# Substitutions in a minibinder against Shewanella TonB

The target, energy transducer TonB from Shewanella: MKLPLLVGGLLLLAGCQTSDNATATKPDPNQIKYVDLTREDTKDLLEKYWVISKRVEPRYNIEAAKKGLSGCVTTTVGIGSDGSLVGYKVTDSFPQGLFDQQAIASLQQWHWQATEANVDKVPVLTQVTLVFLLADRAHNMAEVEQHCNITPPAKS

The starting design, a 63-residue minibinder: QDEFDEDFEEILRMIRKIMRRFKDKGNIYVYVISPKDLRKALKNGDDFEIDEDIVKLFDEEEQ

Predicted starting complex, target first:
Amino acid sequence: MKLPLLVGGLLLLAGCQTSDNATATKPDPNQIKYVDLTREDTKDLLEKYWVISKRVEPRYNIEAAKKGLSGCVTTTVGIGSDGSLVGYKVTDSFPQGLFDQQAIASLQQWHWQATEANVDKVPVLTQVTLVFLLADRAHNMAEVEQHCNITPPAKS
Amino acid sequence: QDEFDEDFEEILRMIRKIMRRFKDKGNIYVYVISPKDLRKALKNGDDFEIDEDIVKLFDEEEQ
Repeated sequence: MKLPLLVGGLLLLAGCQTSDNATATKPDPNQIKYVDLTREDTKDLLEKYWVISKRVEPRYNIEAAKKGLSGCVTTTVGIGSDGSLVGYKVTDSFPQGLFDQQAIASLQQWHWQATEANVDKVPVLTQVTLVFLLADRAHNMAEVEQHCNITPPAKS
Repeated sequence: QDEFDEDFEEILRMIRKIMRRFKDKGNIYVYVISPKDLRKALKNGDDFEIDEDIVKLFDEEEQ
């Protein structure tokens, strides 16, 4: 009589999850080998590896707007092999901390697509700067230009 | 008043010059709030979306 025993509800538990699943675990994001494109001599190489495929505009902080404050946030981001943001660190912001949350909320929804040259979908570190401007605050532009490094190119 | 609109256009021209120079060399994205949108947002009192997509202007073409 017993087909039920050879059904072996037991064997499916033992066989599948053990070793094979463990060996195929997802890499630790902290151990991803990135190409570092954040340095002065490498920062212009991002477009050789990744191009933006989705960009989500940040919101403007109403309290900053009430105070007439413009500013910027520079964030180092990790672009993973799937083109998603896999890590971030705010490395500069002006005014300090004021726009960070809006910048991060935007960046977490961005996606990149590997270029044709980036066949292996190599993960990279890059810096992204978001600048927040109130157009009626022309007097504030000098501080923003200086602190956010967006000064118009001078003729040298 | 219309003076804000003139200041906004001048600021946009300046930002276009900056971004045109750095179009292929930077990860800089600029979001500009017009005086009209600012006045509207201050009446509502909430965090607000940026209605003008200045990034599109710099990403597509300088015209």

The site centres on a TonB strand running from Gln127 to Leu134, which pairs with the binder's strand. The binder's first helix lies against TonB's Leu133, Ala135 and the loop around Pro152, while its second helix and following loop face TonB's Pro58 to Lys66.

All structures and outcomes here are a model's predictions, plausible but untested by experiment. Each trial alters the parent, meaning the best design so far, and its substitutions are kept only if it improves on that parent.

## The strand and the loop leading into it

A basic question first: what does Tyr29Pro do to affinity for the target?

Result: It reduces predicted affinity, and the model cannot place the binder with confidence. The binder's Tyr29 rests against TonB's Ile52, Arg55, Trp110, Val128 and Leu130, with backbone hydrogen bonds to Thr129 and Val131. Proline lacks both the aromatic ring and the backbone NH, so packing and strand pairing probably suffer together.

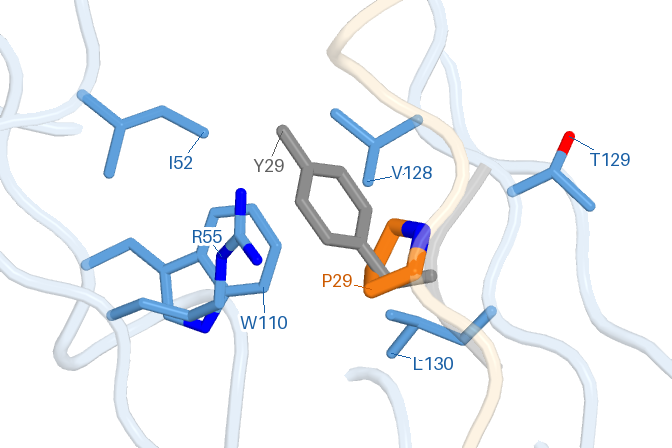
Tyr29Pro near TonB's Ile52, Trp110 and Leu130, with the old side chain gray, the new one orange and target residues blue. Throughout, dashed lines are the polar contacts of just the one model drawn; the discussion ignores those that don't recur across predictions.

Would Asp24Gly hurt the binder's grip?

Result: No, predicted binding holds steady. The binder's loop residue Asp24 sits near TonB's like-charged Glu47, whereas glycine makes no lasting contact. Any repulsion relieved appears minor, and the parent stands.

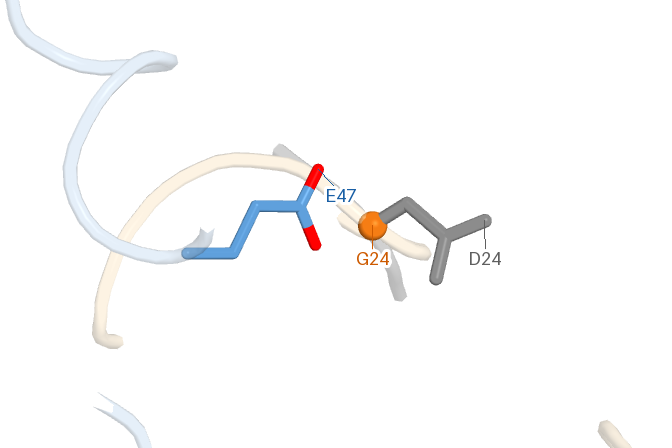
Asp24Gly beside TonB's Glu47.

What does Asn27Gly do to affinity?

Result: Nothing meaningful, the model predicts. The binder's Asn27, just before the strand, hydrogen-bonds to TonB's Thr126 and Gln127 and touches Val128. Glycine keeps only the backbone bond to TonB's Thr129, suggesting that the side chain is dispensable.

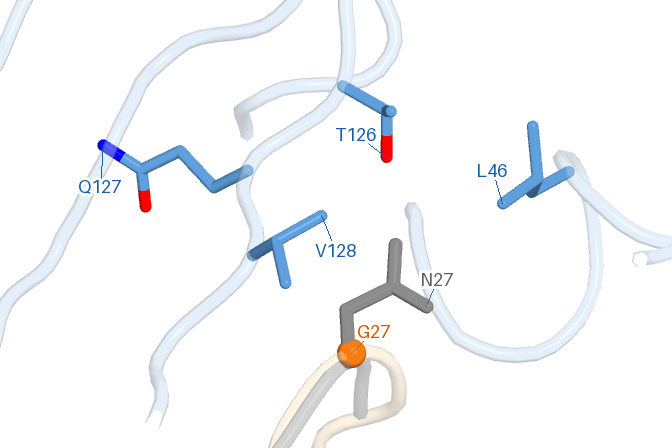
Asn27Gly near TonB's Thr126, Gln127 and Val128.

With Ile33Leu, does the binder become less sticky?

Result: No, it is predicted to become stickier, and Leu33 is carried forward. At this strand position, both residues touch TonB's Tyr60 and Leu134 and pair with the backbone of Leu133 and Ala135. Elsewhere, the binder's Asp47 gains contact with TonB's Arg59, while its Phe48 loses packing. Leucine's shape may fit better, but the contacts do not explain the gain.

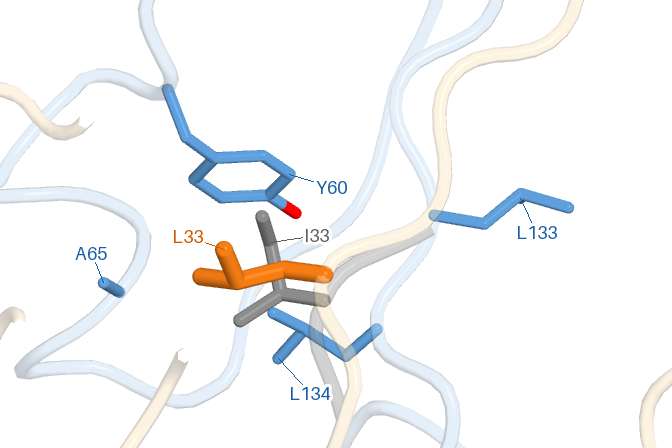
Ile33Leu with TonB's Tyr60, Leu133 and Leu134.

## The second helix and its following loop

Does Leu38Tyr weaken the interaction?

Result: Yes, the predicted interaction weakens, with no reliable binding arrangement. The binder's Leu38, in the second helix, meets TonB's small Ala65. A bulky ring with a polar tip may suit that spot poorly.

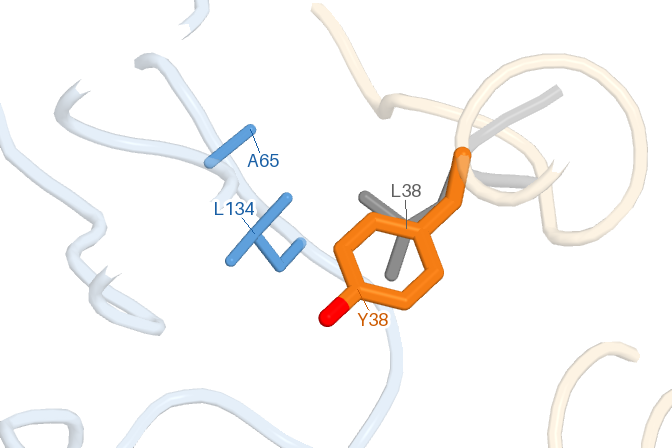
Leu38Tyr near TonB's Ala65 and Leu134.

What do you expect Lys23Tyr/Phe48Gln/Glu52His to do to affinity?

Result: Predicted affinity falls, and the binder's placement becomes uncertain. Among the parent's loop residues, Lys23 has no stable contact, Phe48 bonds to the backbone of TonB's Tyr60, and Glu52 lies against TonB's like-charged Glu57. No single substitution can be blamed.

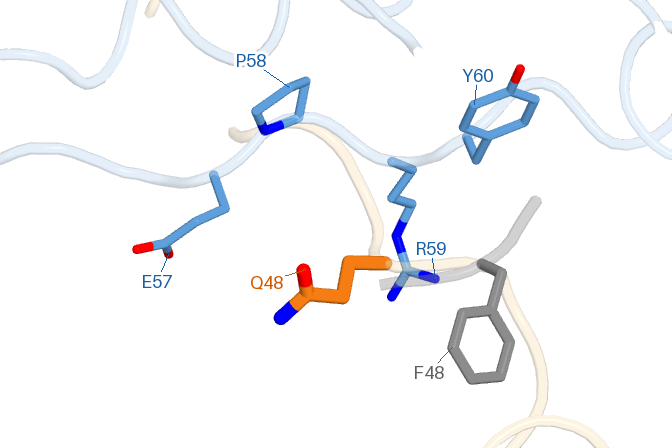
Phe48Gln, laid onto the parent's pose, near TonB's Arg59 and Tyr60.

Would Phe8Arg/Ile50Leu/Val55Phe loosen the binder's hold?

Result: No, the modelled hold improves, and all three are kept. In the binder's loop, Leu50 retains isoleucine's packing on TonB's Pro58 and Tyr60, leaves Arg59, and adds a backbone hydrogen bond to Pro58. The binder's helical Arg8 and Phe55 make no persistent contact, and its Asp59 loses a salt bridge to TonB's Arg55. The new bond may help, though it is not tested separately.

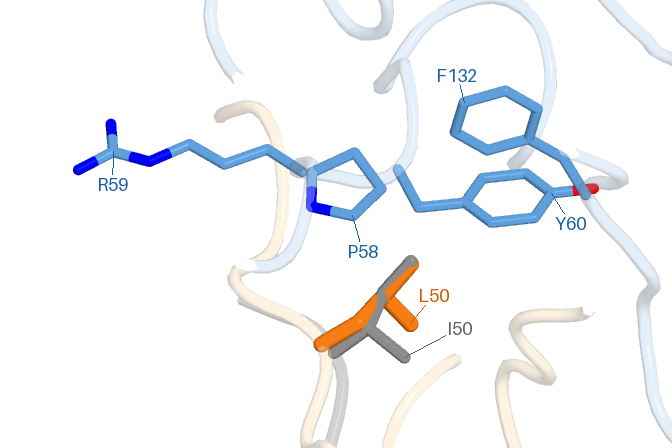
Ile50Leu beside TonB's Pro58, Arg59 and Tyr60.

## The first helix and the strand's surroundings

How does Ile11Val/Lys17His/Asp47Glu affect affinity?

Result: It lowers the computed affinity. In the binder's first helix, Val11 keeps TonB's Ala135 but loses Asp136, while His17 settles against TonB's Pro153. The binder's longer Glu47 forms a salt bridge with TonB's Arg59 but gives up aspartate's hydrogen bonds to Ile62 and Gln102, possibly a poor trade.

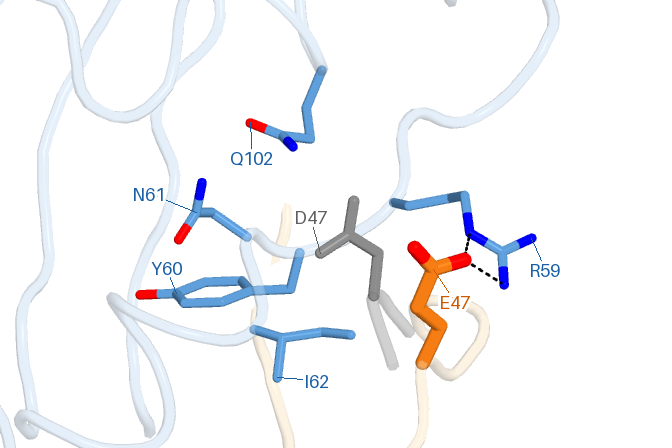
Asp47Glu among TonB's Arg59, Ile62 and Gln102.

Does Ile18Ala/Ile28Val/Leu42Met make the binder less sticky?

Result: Yes, in the model it does. Shortening the binder's Ile18 removes its contact with TonB's Ile150, and the neighbouring helix residue Ile15 loses TonB's Leu133. The binder's Val28 and Met42 still touch TonB's Thr129 and Lys66, respectively. Reduced hydrophobic packing along the first helix is a plausible cause.

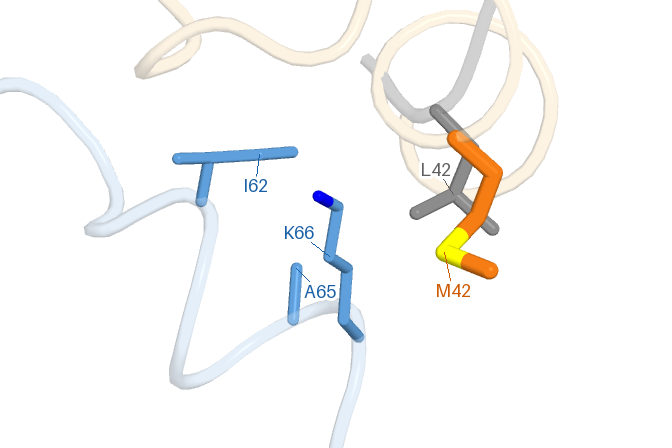
Leu42Met near TonB's Ile62, Ala65 and Lys66.

Is the interaction weakened by Lys17Arg/Asn27Arg/Leu33Phe?

Result: Yes, it is predicted to weaken. The binder's Arg17 only grazes TonB's Pro152 and Pro153, while Arg27 gains hydrogen bonds to TonB's Gln127 and contact with Lys43. The binder's Phe33 exchanges TonB's Leu134 for Arg59, and its Leu50 loses TonB's Pro58 and Tyr60. Perhaps the ring displaces that loop, outweighing the new bonds.

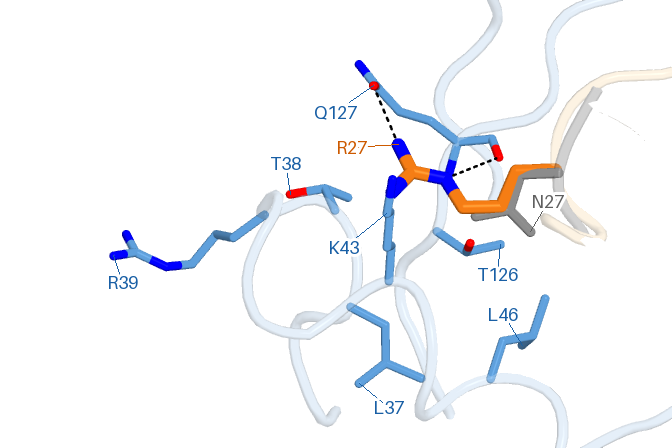
Asn27Arg near TonB's Lys43, Thr126 and Gln127.

And what does Met14Arg/Asn27Gly/Leu42Ile do to affinity?

Result: It raises predicted affinity, and all three enter the parent. The binder's Met14 has no regular partner, but arginine reaches from the first helix to form a salt bridge with TonB's Glu145 and touch Pro152. The binder's Gly27 and Ile42 preserve contacts with TonB's Thr129 and Lys66. Since Asn27Gly alone was neutral earlier, the charge pair is an attractive explanation, though Ile42 could contribute.

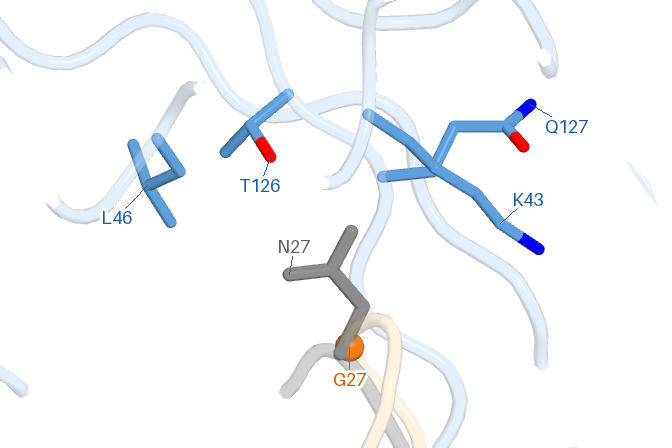
Asn27Gly near TonB's Lys43, Thr126 and Gln127.

## The strand's tyrosines and the loop facing TonB's Tyr60

Would Tyr31Arg hurt the binder's grip?

Result: Yes, predicted binding weakens greatly. The binder's Tyr31 lies against TonB's Glu57 and Pro58. Arginine keeps the strand pairing and Pro58 but loses Glu57, despite its opposite charge. The binder's Asp24 also loses a salt bridge to TonB's Arg55. This surface seems to suit tyrosine better than a flexible, charged chain.

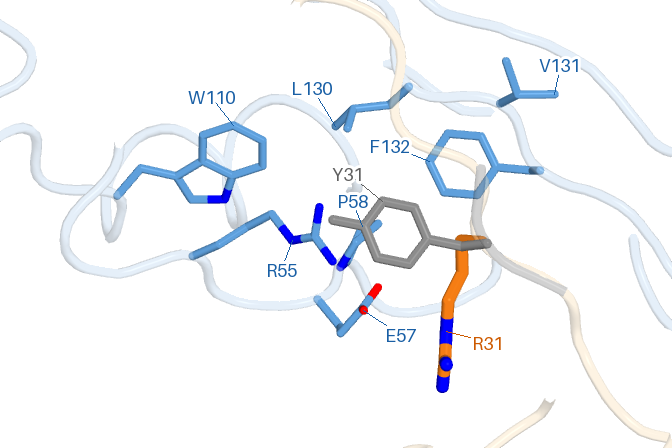
Tyr31Arg among TonB's Arg55, Glu57 and Pro58.

What happens to affinity with Phe48Ala?

Result: Predicted affinity rises sharply, and Ala48 is kept. In this parent, the binder's Phe48 merely brushes TonB's Arg59 and Tyr60. Alanine restores the backbone hydrogen bond to TonB's Tyr60, while the binder's Asp46 gains a salt bridge and Glu49 gains packing, both with TonB's Arg59. Removing an underused ring probably lets the loop settle more favorably.

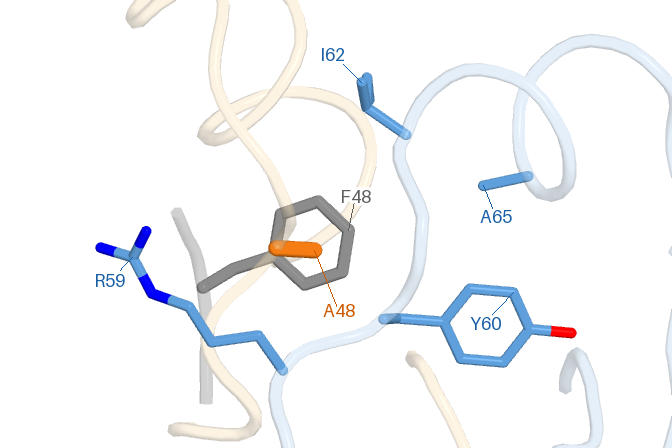
Phe48Ala beside TonB's Arg59 and Tyr60.

With Phe4Arg/Tyr29Ala/Ala48Ser, is the binder less sticky?

Result: Yes, far less by prediction, and it shifts on the target. The binder's Ala29 keeps the strand pairing but, of tyrosine's packing partners, only TonB's Trp110. Near the binder's N-terminus, Arg4 loses phenylalanine's contact with TonB's His139, and Ser48 loses the bond to TonB's Tyr60. Any of these losses could matter.

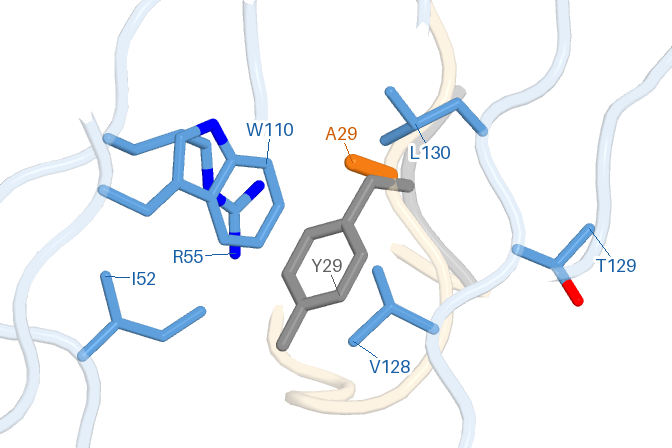
Tyr29Ala near TonB's Ile52, Trp110 and Leu130.

Does Tyr31Phe/Leu38Tyr/Asp51Leu weaken the interaction?

Result: Yes, the model predicts a large loss. The binder's Phe31 actually adds packing on TonB's Arg55 and Leu130, but Tyr38 loses TonB's Ala65. Binder position 51 has no stable contact either way. Leu38Tyr was unfavorable alone, making it a suspect, though the other substitutions may share responsibility.

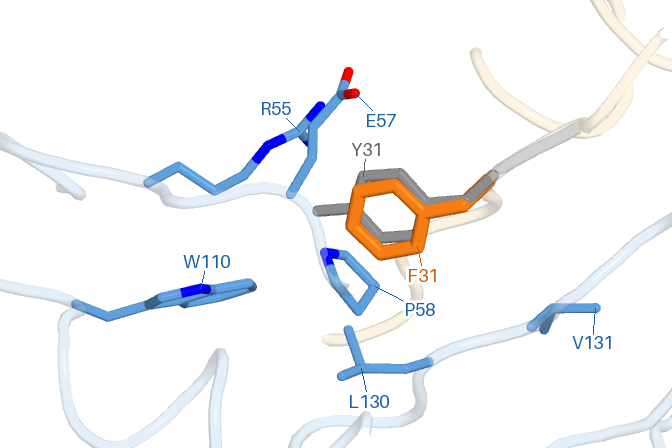
Tyr31Phe among TonB's Arg55, Glu57, Pro58 and Leu130.

What does Leu12Met/Tyr31Phe/Leu50Ala do to affinity?

Result: It reduces the expected affinity. The binder's Met12 keeps TonB's Ala135, Phe31 adds TonB's Leu130, and Ala50 loses a faint contact with TonB's Pro58. These small changes leave the decline unexplained. Both Phe31 variants fare worse, hinting that tyrosine's hydroxyl matters, but neither isolates it.

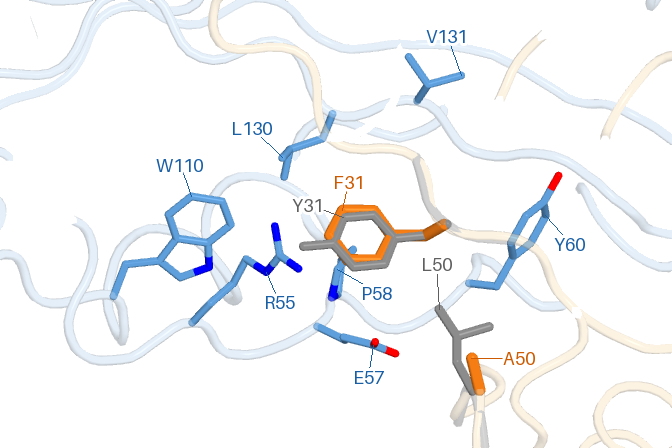
Tyr31Phe/Leu50Ala near TonB's Glu57, Pro58 and Leu130.

## The whole interface

The best design is the one produced by the Phe48Ala trial. It carries Phe8Arg/Met14Arg/Asn27Gly/Ile33Leu/Leu42Ile/Phe48Ala/Ile50Leu/Val55Phe, has a confidently modelled interface, and is predicted to bind far better than the start.

Its sequence: QDEFDEDREEILRRIRKIMRRFKDKGGIYVYVLSPKDLRKAIKNGDDAELDEDIFKLFDEEEQ

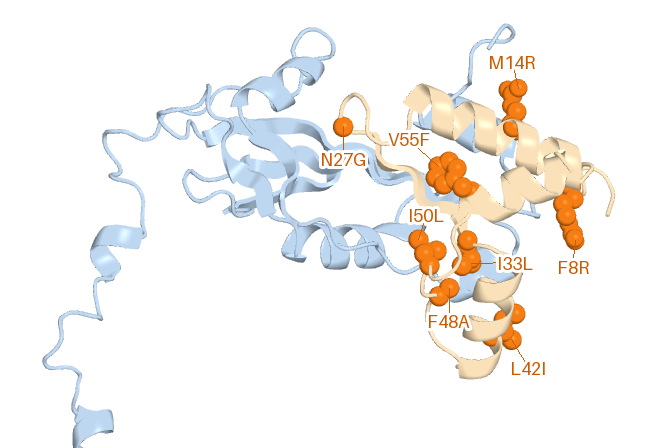
The final complex, with TonB pale blue, the binder pale orange and side chains that differ from the start as orange spheres.

The predictions favor a binder strand paired with TonB's Thr129 to Ala135, carrying tyrosines at 29 and 31 and leucine at 33. Binder position 27 appears to need only its backbone.

In the binder's loop, they favor alanine at 48, bonded to the backbone of TonB's Tyr60, with acidic neighbours around TonB's Arg59 and a short aspartate at 47. In the first helix, they lean toward hydrophobic residues at 11, 15 and 18, and arginine at 14 facing TonB's Glu145, though the evidence there comes from combined substitutions.

They disfavor binder proline at 29, arginine at 31 and tyrosine at 38, and show that added contacts need not mean tighter predicted binding.